Q: The target is the sporulation and cell division protein SsgA: MRPSKVAITGLPVQLLLSPGAVLMPLRMDLAYDPGDPYAVRVLFTYPDTRRTVEWIMGRDLLAAGMAEPAGEGDVRIWPARTAARDAVHIRLSGLTGTALFEAPAEEIAAFLRATEAVVPSGTESRHLDMGALLTHLLAEG

The starting binder is an antibody Fv: VH: QVQLVQSGAEVKKPGASVKVSCKASGYTFDSPLANWVRQAPGQGLEWMGEINVKVDLPYYDEKFQGRVTMTRDTSISTAYMELSRLRSDDTAVYYCARHDNSKGKGREYWGQGTTVTVSS VL: DIQMTQSPSFLSASVGDRVTITCRASQSVYSYLAWYQQKPEKAPKRLIYKASNLSSGVPSRFSGSGSGTEFTLTISSLQPEDFATYYCQQSLSASLTFGQGTKLEIK

This is the structural model for those sequences.
Amino acid sequence: MRPSKVAITGLPVQLLLSPGAVLMPLRMDLAYDPGDPYAVRVLFTYPDTRRTVEWIMGRDLLAAGMAEPAGEGDVRIWPARTAARDAVHIRLSGLTGTALFEAPAEEIAAFLRATEAVVPSGTESRHLDMGALLTHLLAEG
Amino acid sequence: QVQLVQSGAEVKKPGASVKVSCKASGYTFDSPLANWVRQAPGQGLEWMGEINVKVDLPYYDEKFQGRVTMTRDTSISTAYMELSRLRSDDTAVYYCARHDNSKGKGREYWGQGTTVTVSS
Amino acid sequence: DIQMTQSPSFLSASVGDRVTITCRASQSVYSYLAWYQQKPEKAPKRLIYKASNLSSGVPSRFSGSGSGTEFTLTISSLQPEDFATYYCQQSLSASLTFGQGTKLEIK
């Protein structure tokens, strides 16, 4: 018996395009599959082209970044305060460069709470897919 | 030529379901999103939802939540839209649409449309 | 939920006329607005994306302008083949929405 997948879709996020703080709105979706219990799938969709970019990051990394700066290398996450509401900054580095996203903190926190309801932290190994674990570890390179 | 080919016209009674298919012909799209849009006779365009065919993640417009299911079969490059508990005001042409931005060509492809008629 | 309202709903014009169709969003969509043309019994065709960019193969007589909540499609010199219904569409939100349409008829 497999626990339910969790997703939250349609989150508005802002992309910082360059030094000079040009913001570009994008759509972000978050998905969690209990069969890959340590990871969160993050999908960014460009509104004009509908091109979608996928990132996989650790659930614990995302949760830690909600409270204090977390991560090294390709994925870094930290809380931020904006004029409107609390946000989370997500910095992603890939072969073609670095992107900084500003995302709504409350909705990400709600998503993480929903993932905890289906796979509590500390119980992930009971759902472990060894193929998914190896993929996760290699993606941190 | 690149095409999105949809299943044929359907006539249904109220309360039934319909499942429309959309097959991508020998073609790779750089966007994983397959969109569904309908148009009732003499009316405007109405977006119904989408499915990310790569990760099997649908997103539905609120109006159709609970009645629509979007799926895919990657082995035959086909997306599906199923609408249940049909009513006469579901009579429409149903379109699928996809984007291809490869090599800097921002193209949008539409299927030919599938007429669904709901009558008693 | 972002509502898109077009004006006018119907427009009658002669070949050679300059035609303007407007679209208002209920909240800012930045520049994430597209314009579509649909001829009878055909699928829609995207003319403009990101408010002002011409899609491939679209004649230069078509232009788009605007940002935020107010947008305009302009046909600088109307041709017989431009007889169609025109829709705006926002793509900022996950739930895409179309305007109600503007039917352009030739006198």

Where do they meet?

A: On a set of SsgA strands and neighbouring loops. H: and L: mark the antibody's heavy and light chains, each numbered sequentially, and target residues have no prefix. H:Leu33 and H:His99 lie against Arg50, while H:Glu50 forms salt bridges with Arg50 and Arg27. The light chain covers Pro25, Pro47 and Asp48. All structures and binding effects here are computed rather than measured, and may be mistaken.

Q: With the start as the reference, what does H:Leu57→Asn do? That CDR-H2 leucine rests on Thr9 and Asp29.

A: The design ranks worse. It has no reliable pose, but the polar amide probably replaces leucine's nonpolar packing poorly.

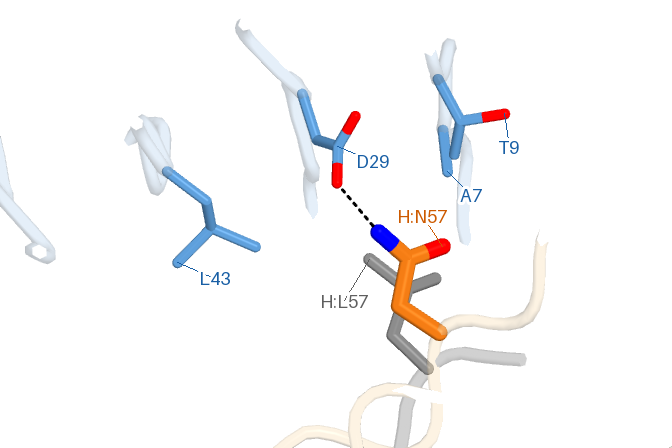
H:Leu57→Asn near Thr9 and Asp29, with the old side chain gray, the new one orange and target residues blue. Dashes in these pictures mark polar contacts in a single prediction; some don't hold up in repeat predictions, and the text doesn't count them.

Q: What about H:Val55→Leu/L:Tyr32→Phe/L:Ala94→Pro? The CDR-H2 valine touches Arg41, the CDR-L1 tyrosine spans Pro25, Pro47 and Asp48, and the CDR-L3 alanine meets Gly10 and Arg27.

A: Predicted binding is weaker. The placement is uncertain, and none of the three edits can be singled out.

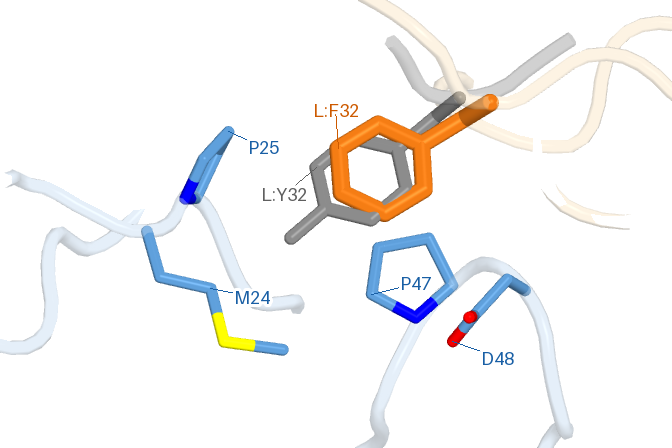
L:Tyr32→Phe beside Pro25, Pro47 and Asp48.

Q: And H:Leu57→His, again over Thr9 and Asp29?

A: It ranks worse, with no dependable contacts to read. Two polar replacements losing suggests that this position prefers a hydrophobic side chain.

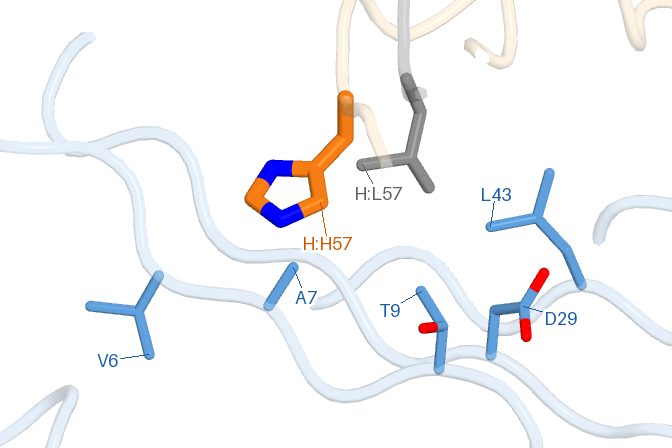
H:Leu57→His near Ala7, Thr9 and Asp29.

Q: L:Ser91 in CDR-L3 hydrogen-bonds to the backbone of Pro47. How does L:Ser91→Asn fare?

A: Worse than the reference. The pose is unresolved, though a longer amide may be unable to make that bond where a compact hydroxyl can.

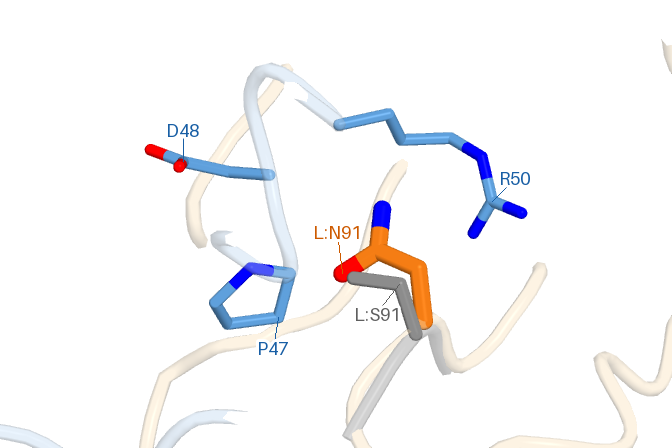
L:Ser91→Asn with Pro47, Asp48 and Arg50.

Q: Take H:Asn101→Leu/L:Tyr32→Ile/L:Lys50→Phe. The CDR-H3 asparagine touches Thr49 and bonds to its backbone, the tyrosine covers both prolines, and the CDR-L2 lysine lies against Asp48.

A: Expected binding weakens, and no clear pose emerges. Losing a hydrogen-bonding group, the tyrosine ring or a positive charge beside Asp48 could each contribute.

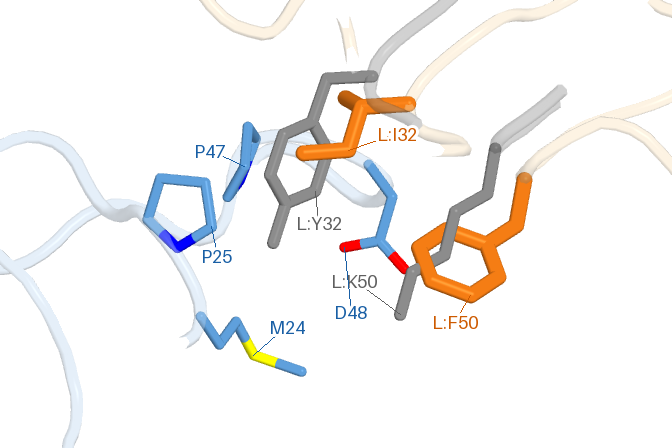
L:Tyr32→Ile/L:Lys50→Phe near Pro25, Pro47 and Asp48.

Q: What of H:Leu33→Asn/H:Asn52→Gly/L:Tyr32→Asp? Besides that same tyrosine, it changes the CDR-H1 leucine on Arg50 and a CDR-H2 asparagine grazing Leu43 and Thr52.

A: This design ranks worse and cannot be placed reliably. The aspartate might repel Asp48, but its effect is not isolated.

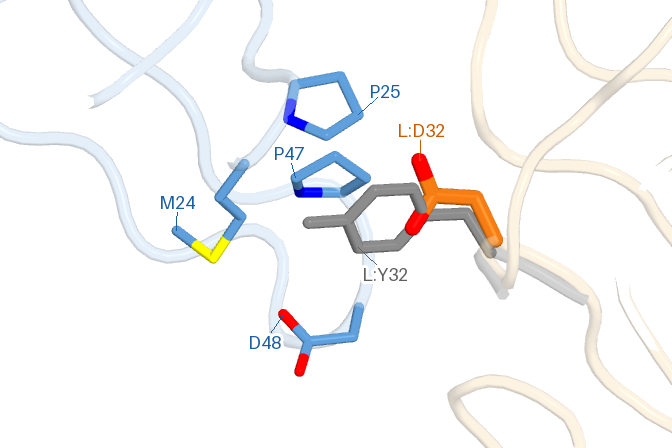
L:Tyr32→Asp, laid onto the reference's pose, near Pro25, Pro47 and Asp48.

Q: And H:Leu57→Arg/H:Asn101→Gly/L:Leu92→Arg? The first sits on Thr9 and Asp29, the second on Thr49, and the third, in CDR-L3, on Pro25.

A: Predicted binding is weaker, without a trustworthy pose. Trading two leucines for charged side chains plausibly costs packing, and glycine has no side chain to offer Thr49.

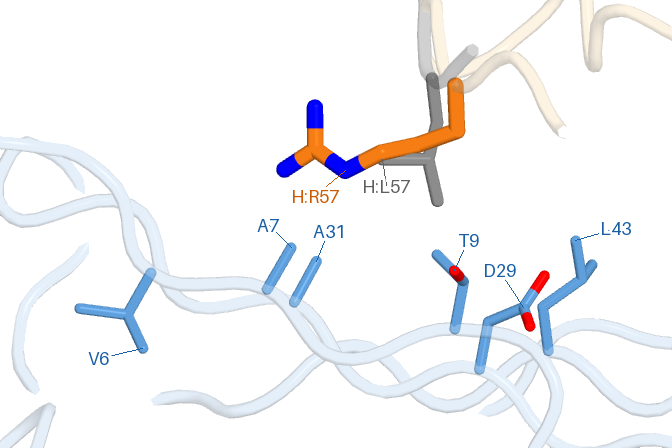
H:Leu57→Arg near Thr9, Asp29 and Ala31.

Q: H:Gly106 in CDR-H3 makes no consistent contact with the target. What happens with H:Gly106→Leu?

A: It ranks better and becomes the reference. The leucine reaches Thr49, probably adding nonpolar contact where glycine leaves a gap.

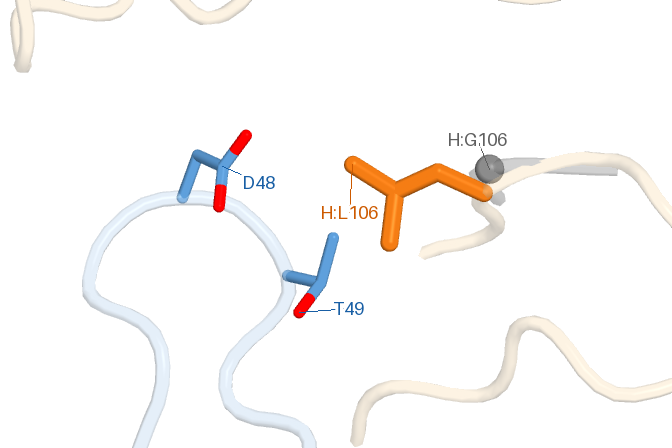
H:Gly106→Leu beside Asp48 and Thr49.

Q: How about L:Tyr32→Gln alone, replacing the ring over Pro25, Pro47 and Asp48?

A: Predicted binding is far weaker, and the pose becomes uncertain. Aromatic rings stack well against proline, which is likely what glutamine cannot reproduce here.

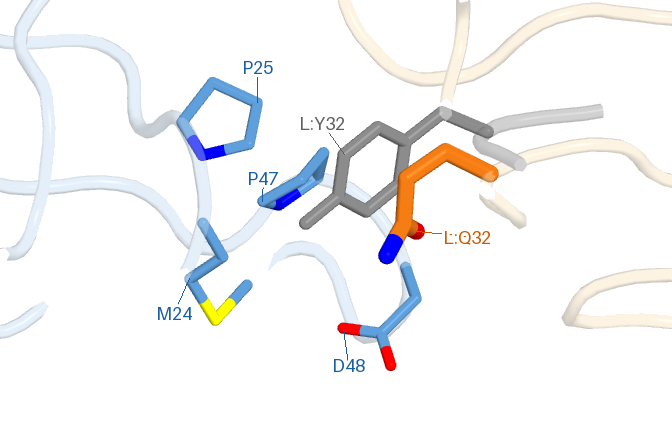
L:Tyr32→Gln with Pro25, Pro47 and Asp48.

Q: Consider H:Pro32→Thr/L:Tyr32→Arg/L:Ser91→Ile. The CDR-H1 proline touches Thr52, while the tyrosine and serine converge on Pro47.

A: It ranks far worse, with no settled placement. Both the ring and the serine's hydroxyl are gone, which fits the single-edit losses, though each edit's share is unknown.

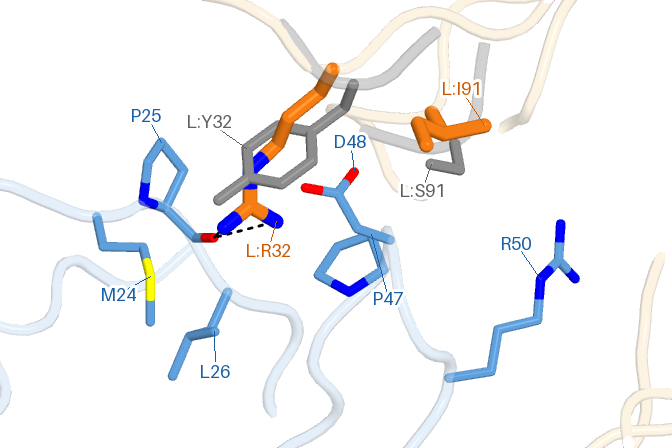
L:Tyr32→Arg/L:Ser91→Ile near Pro25, Pro47, Asp48 and Arg50.

Q: What does H:Leu33→Pro do, where leucine lies against Arg50?

A: Modelled binding is much weaker. No reliable pose shows why, but proline could both remove packing along the arginine and distort the antibody's backbone.

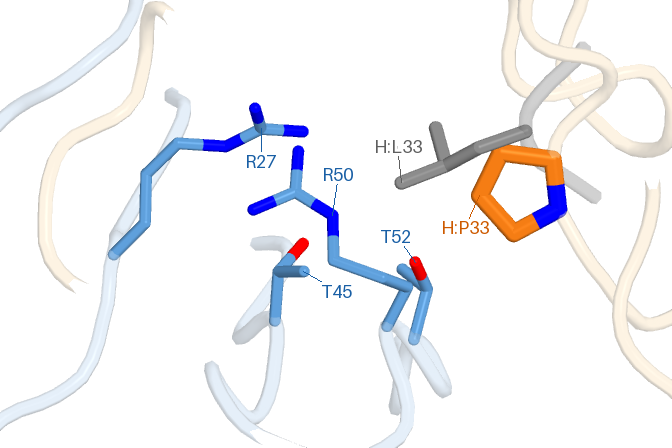
H:Leu33→Pro with Arg27, Thr45, Arg50 and Thr52.

Q: And H:Tyr59→Phe, at the CDR-H2 ring touching Thr9?

A: The ranking is about the same, so the reference keeps tyrosine. Phenylalanine still meets Thr9, suggesting that the hydroxyl adds little.

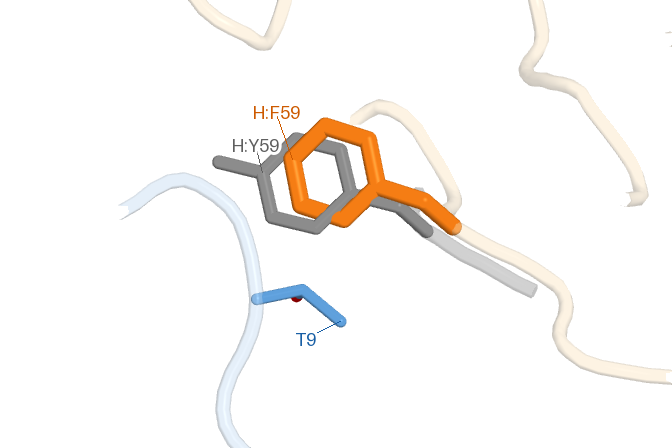
H:Tyr59→Phe beside Thr9.

Q: L:Tyr30 in CDR-L1 rests on Pro25. How does L:Tyr30→Gln compare?

A: Predicted binding is far stronger, making this the reference. Glutamine also touches Pro25, and H:Leu57 picks up the Asp29 contact seen in the starting design. These contacts do not explain so large a gain.

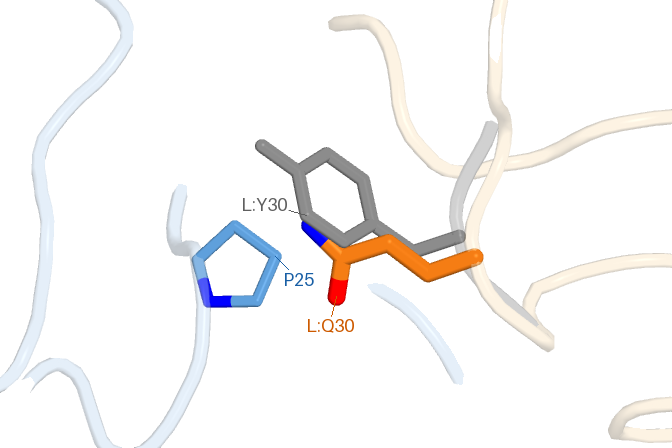
L:Tyr30→Gln beside Pro25.

Q: What about H:Pro58→Ser, in CDR-H2, where proline only brushes Thr9?

A: Predicted binding is essentially unchanged, and proline stays. The serine's backbone hydrogen-bonds to Thr9 and H:Val55 reaches Leu43, but H:Leu57 leaves Thr9 and Asp29 for Ala31. The gains and losses may cancel.

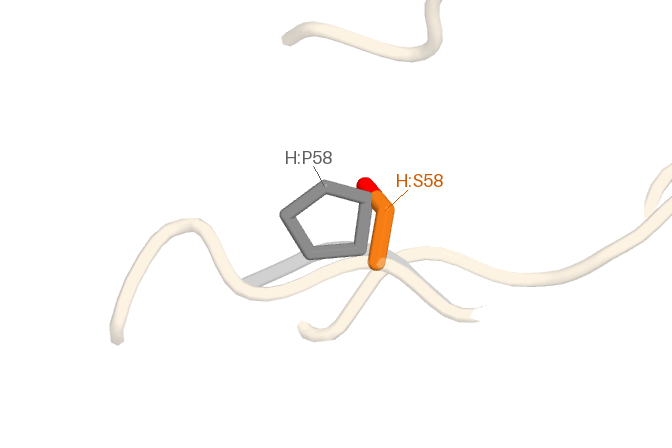
H:Pro58→Ser, with no target residue close enough to draw.

Q: And H:Val55→Gly/H:Asn101→Gln/L:Ser91→Met? Valine touches Arg41, and the other two bond to the backbones of Thr49 and Pro47.

A: That ranks far worse. Glycine hardly reaches Arg41, glutamine touches Thr49 without the bond, and methionine lies against Arg50 instead of bonding to Pro47. H:Ser31 and L:Leu96 also gain contact with Arg50, H:Leu57 trades Asp29 for Ala31, and L:Ala94 loses Arg27. The added packing apparently cannot make up for the lost bonds and valine.

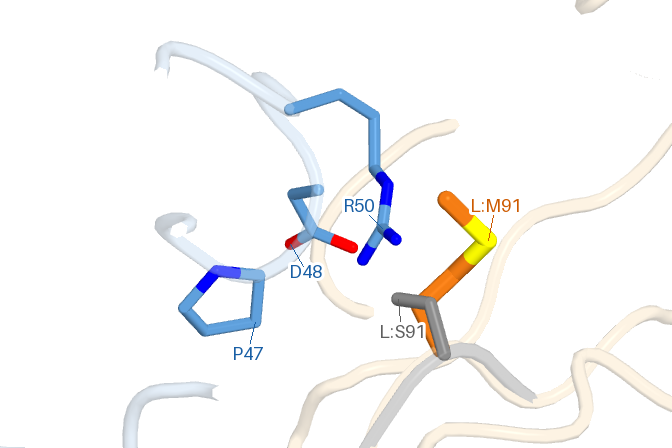
L:Ser91→Met with Pro47, Asp48 and Arg50.

Q: How does H:Pro58→Thr/H:Asn101→Tyr/L:Ser91→Thr fare? It changes the proline near Thr9 and the same two hydrogen-bonding residues.

A: It ranks better, and all three edits enter the reference. H:Thr58 bonds to Thr9 through its backbone, H:Tyr101 gives up the Thr49 bond to lie across Thr49 and Arg51, and L:Thr91 keeps the Pro47 bond. Elsewhere, H:Ser31 gains packing with Arg50 and H:Val55 with Leu43, H:Leu57 shifts from Asp29 to Ala31, and L:Ala94 loses Arg27. A broad ring plus a preserved hydroxyl may account for the gain, but no edit earns the credit alone.

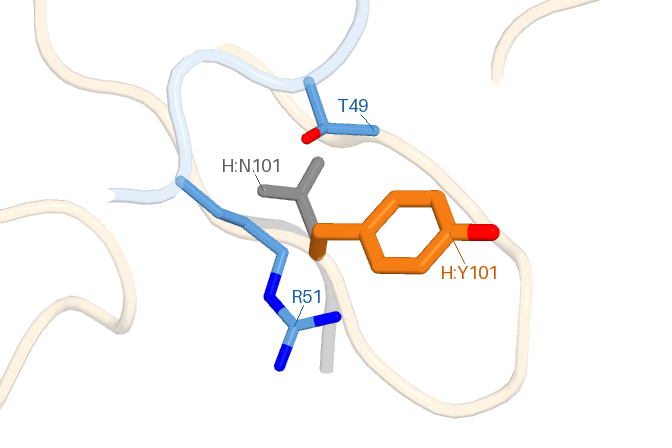
H:Asn101→Tyr beside Thr49 and Arg51.

Q: In this setting, what does L:Gln30→Tyr do, returning a ring to the contact with Pro25?

A: Predicted binding is weaker, so glutamine stays. Tyrosine still touches Pro25, while H:Leu33 loses Arg50. The bulkier ring may shift how the antibody sits, which would fit glutamine's advantage in both comparisons.

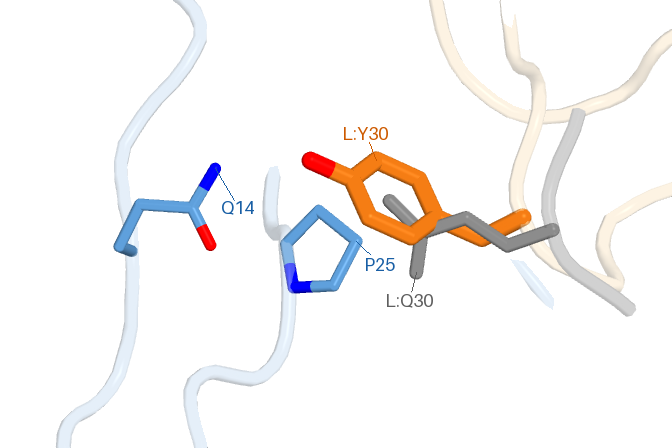
L:Gln30→Tyr near Gln14 and Pro25.

Q: Which design is best overall?

A: The one carrying H:Pro58→Thr/H:Asn101→Tyr/H:Gly106→Leu/L:Tyr30→Gln/L:Ser91→Thr. It ranks far better than the start, and its interface is predicted with confidence.

Its sequence is: VH: QVQLVQSGAEVKKPGASVKVSCKASGYTFDSPLANWVRQAPGQGLEWMGEINVKVDLTYYDEKFQGRVTMTRDTSISTAYMELSRLRSDDTAVYYCARHDYSKGKLREYWGQGTTVTVSS VL: DIQMTQSPSFLSASVGDRVTITCRASQSVQSYLAWYQQKPEKAPKRLIYKASNLSSGVPSRFSGSGSGTEFTLTISSLQPEDFATYYCQQTLSASLTFGQGTKLEIK

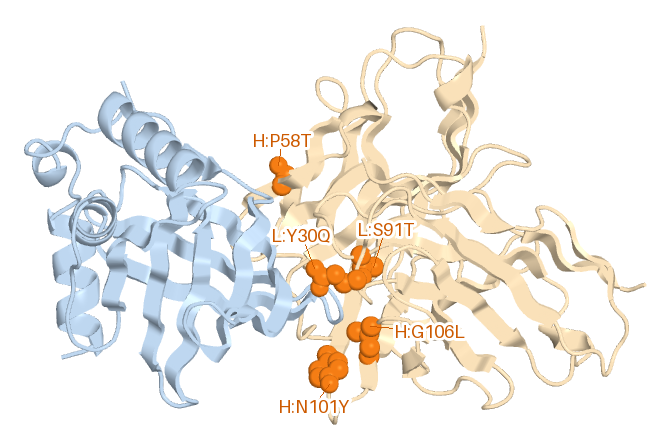
The whole final complex, with the target pale blue, the binder pale orange and side chains that differ from the start as orange spheres.

Q: So what does this target want from a binder?

A: The predictions favor an interface built around Arg50, with H:Ser31, H:Leu33, H:His99 and L:Leu96 surrounding it. In the best design, acidic residues answer the arginines, H:Glu50 pairing with Arg27 and Arg50 and H:Asp30 with Arg51, though no edit tests either.

Around that centre, they favor tyrosine at L:32 over Pro25 and Pro47, a small hydroxyl side chain at L:91 for the Pro47 backbone, and leucines at H:57 by Thr9 and H:106 on Thr49. Glutamine outranks tyrosine at L:30, and either tyrosine or phenylalanine serves at H:59. H:Thr58, H:Tyr101 and L:Thr91 are supported only as a group.

They disfavor polar replacements at H:57, proline at H:33, glutamine at L:32 and asparagine at L:91. Every combination that replaces L:Tyr32 or removes the L:91 hydroxyl also ranks lower, so both features look worth keeping.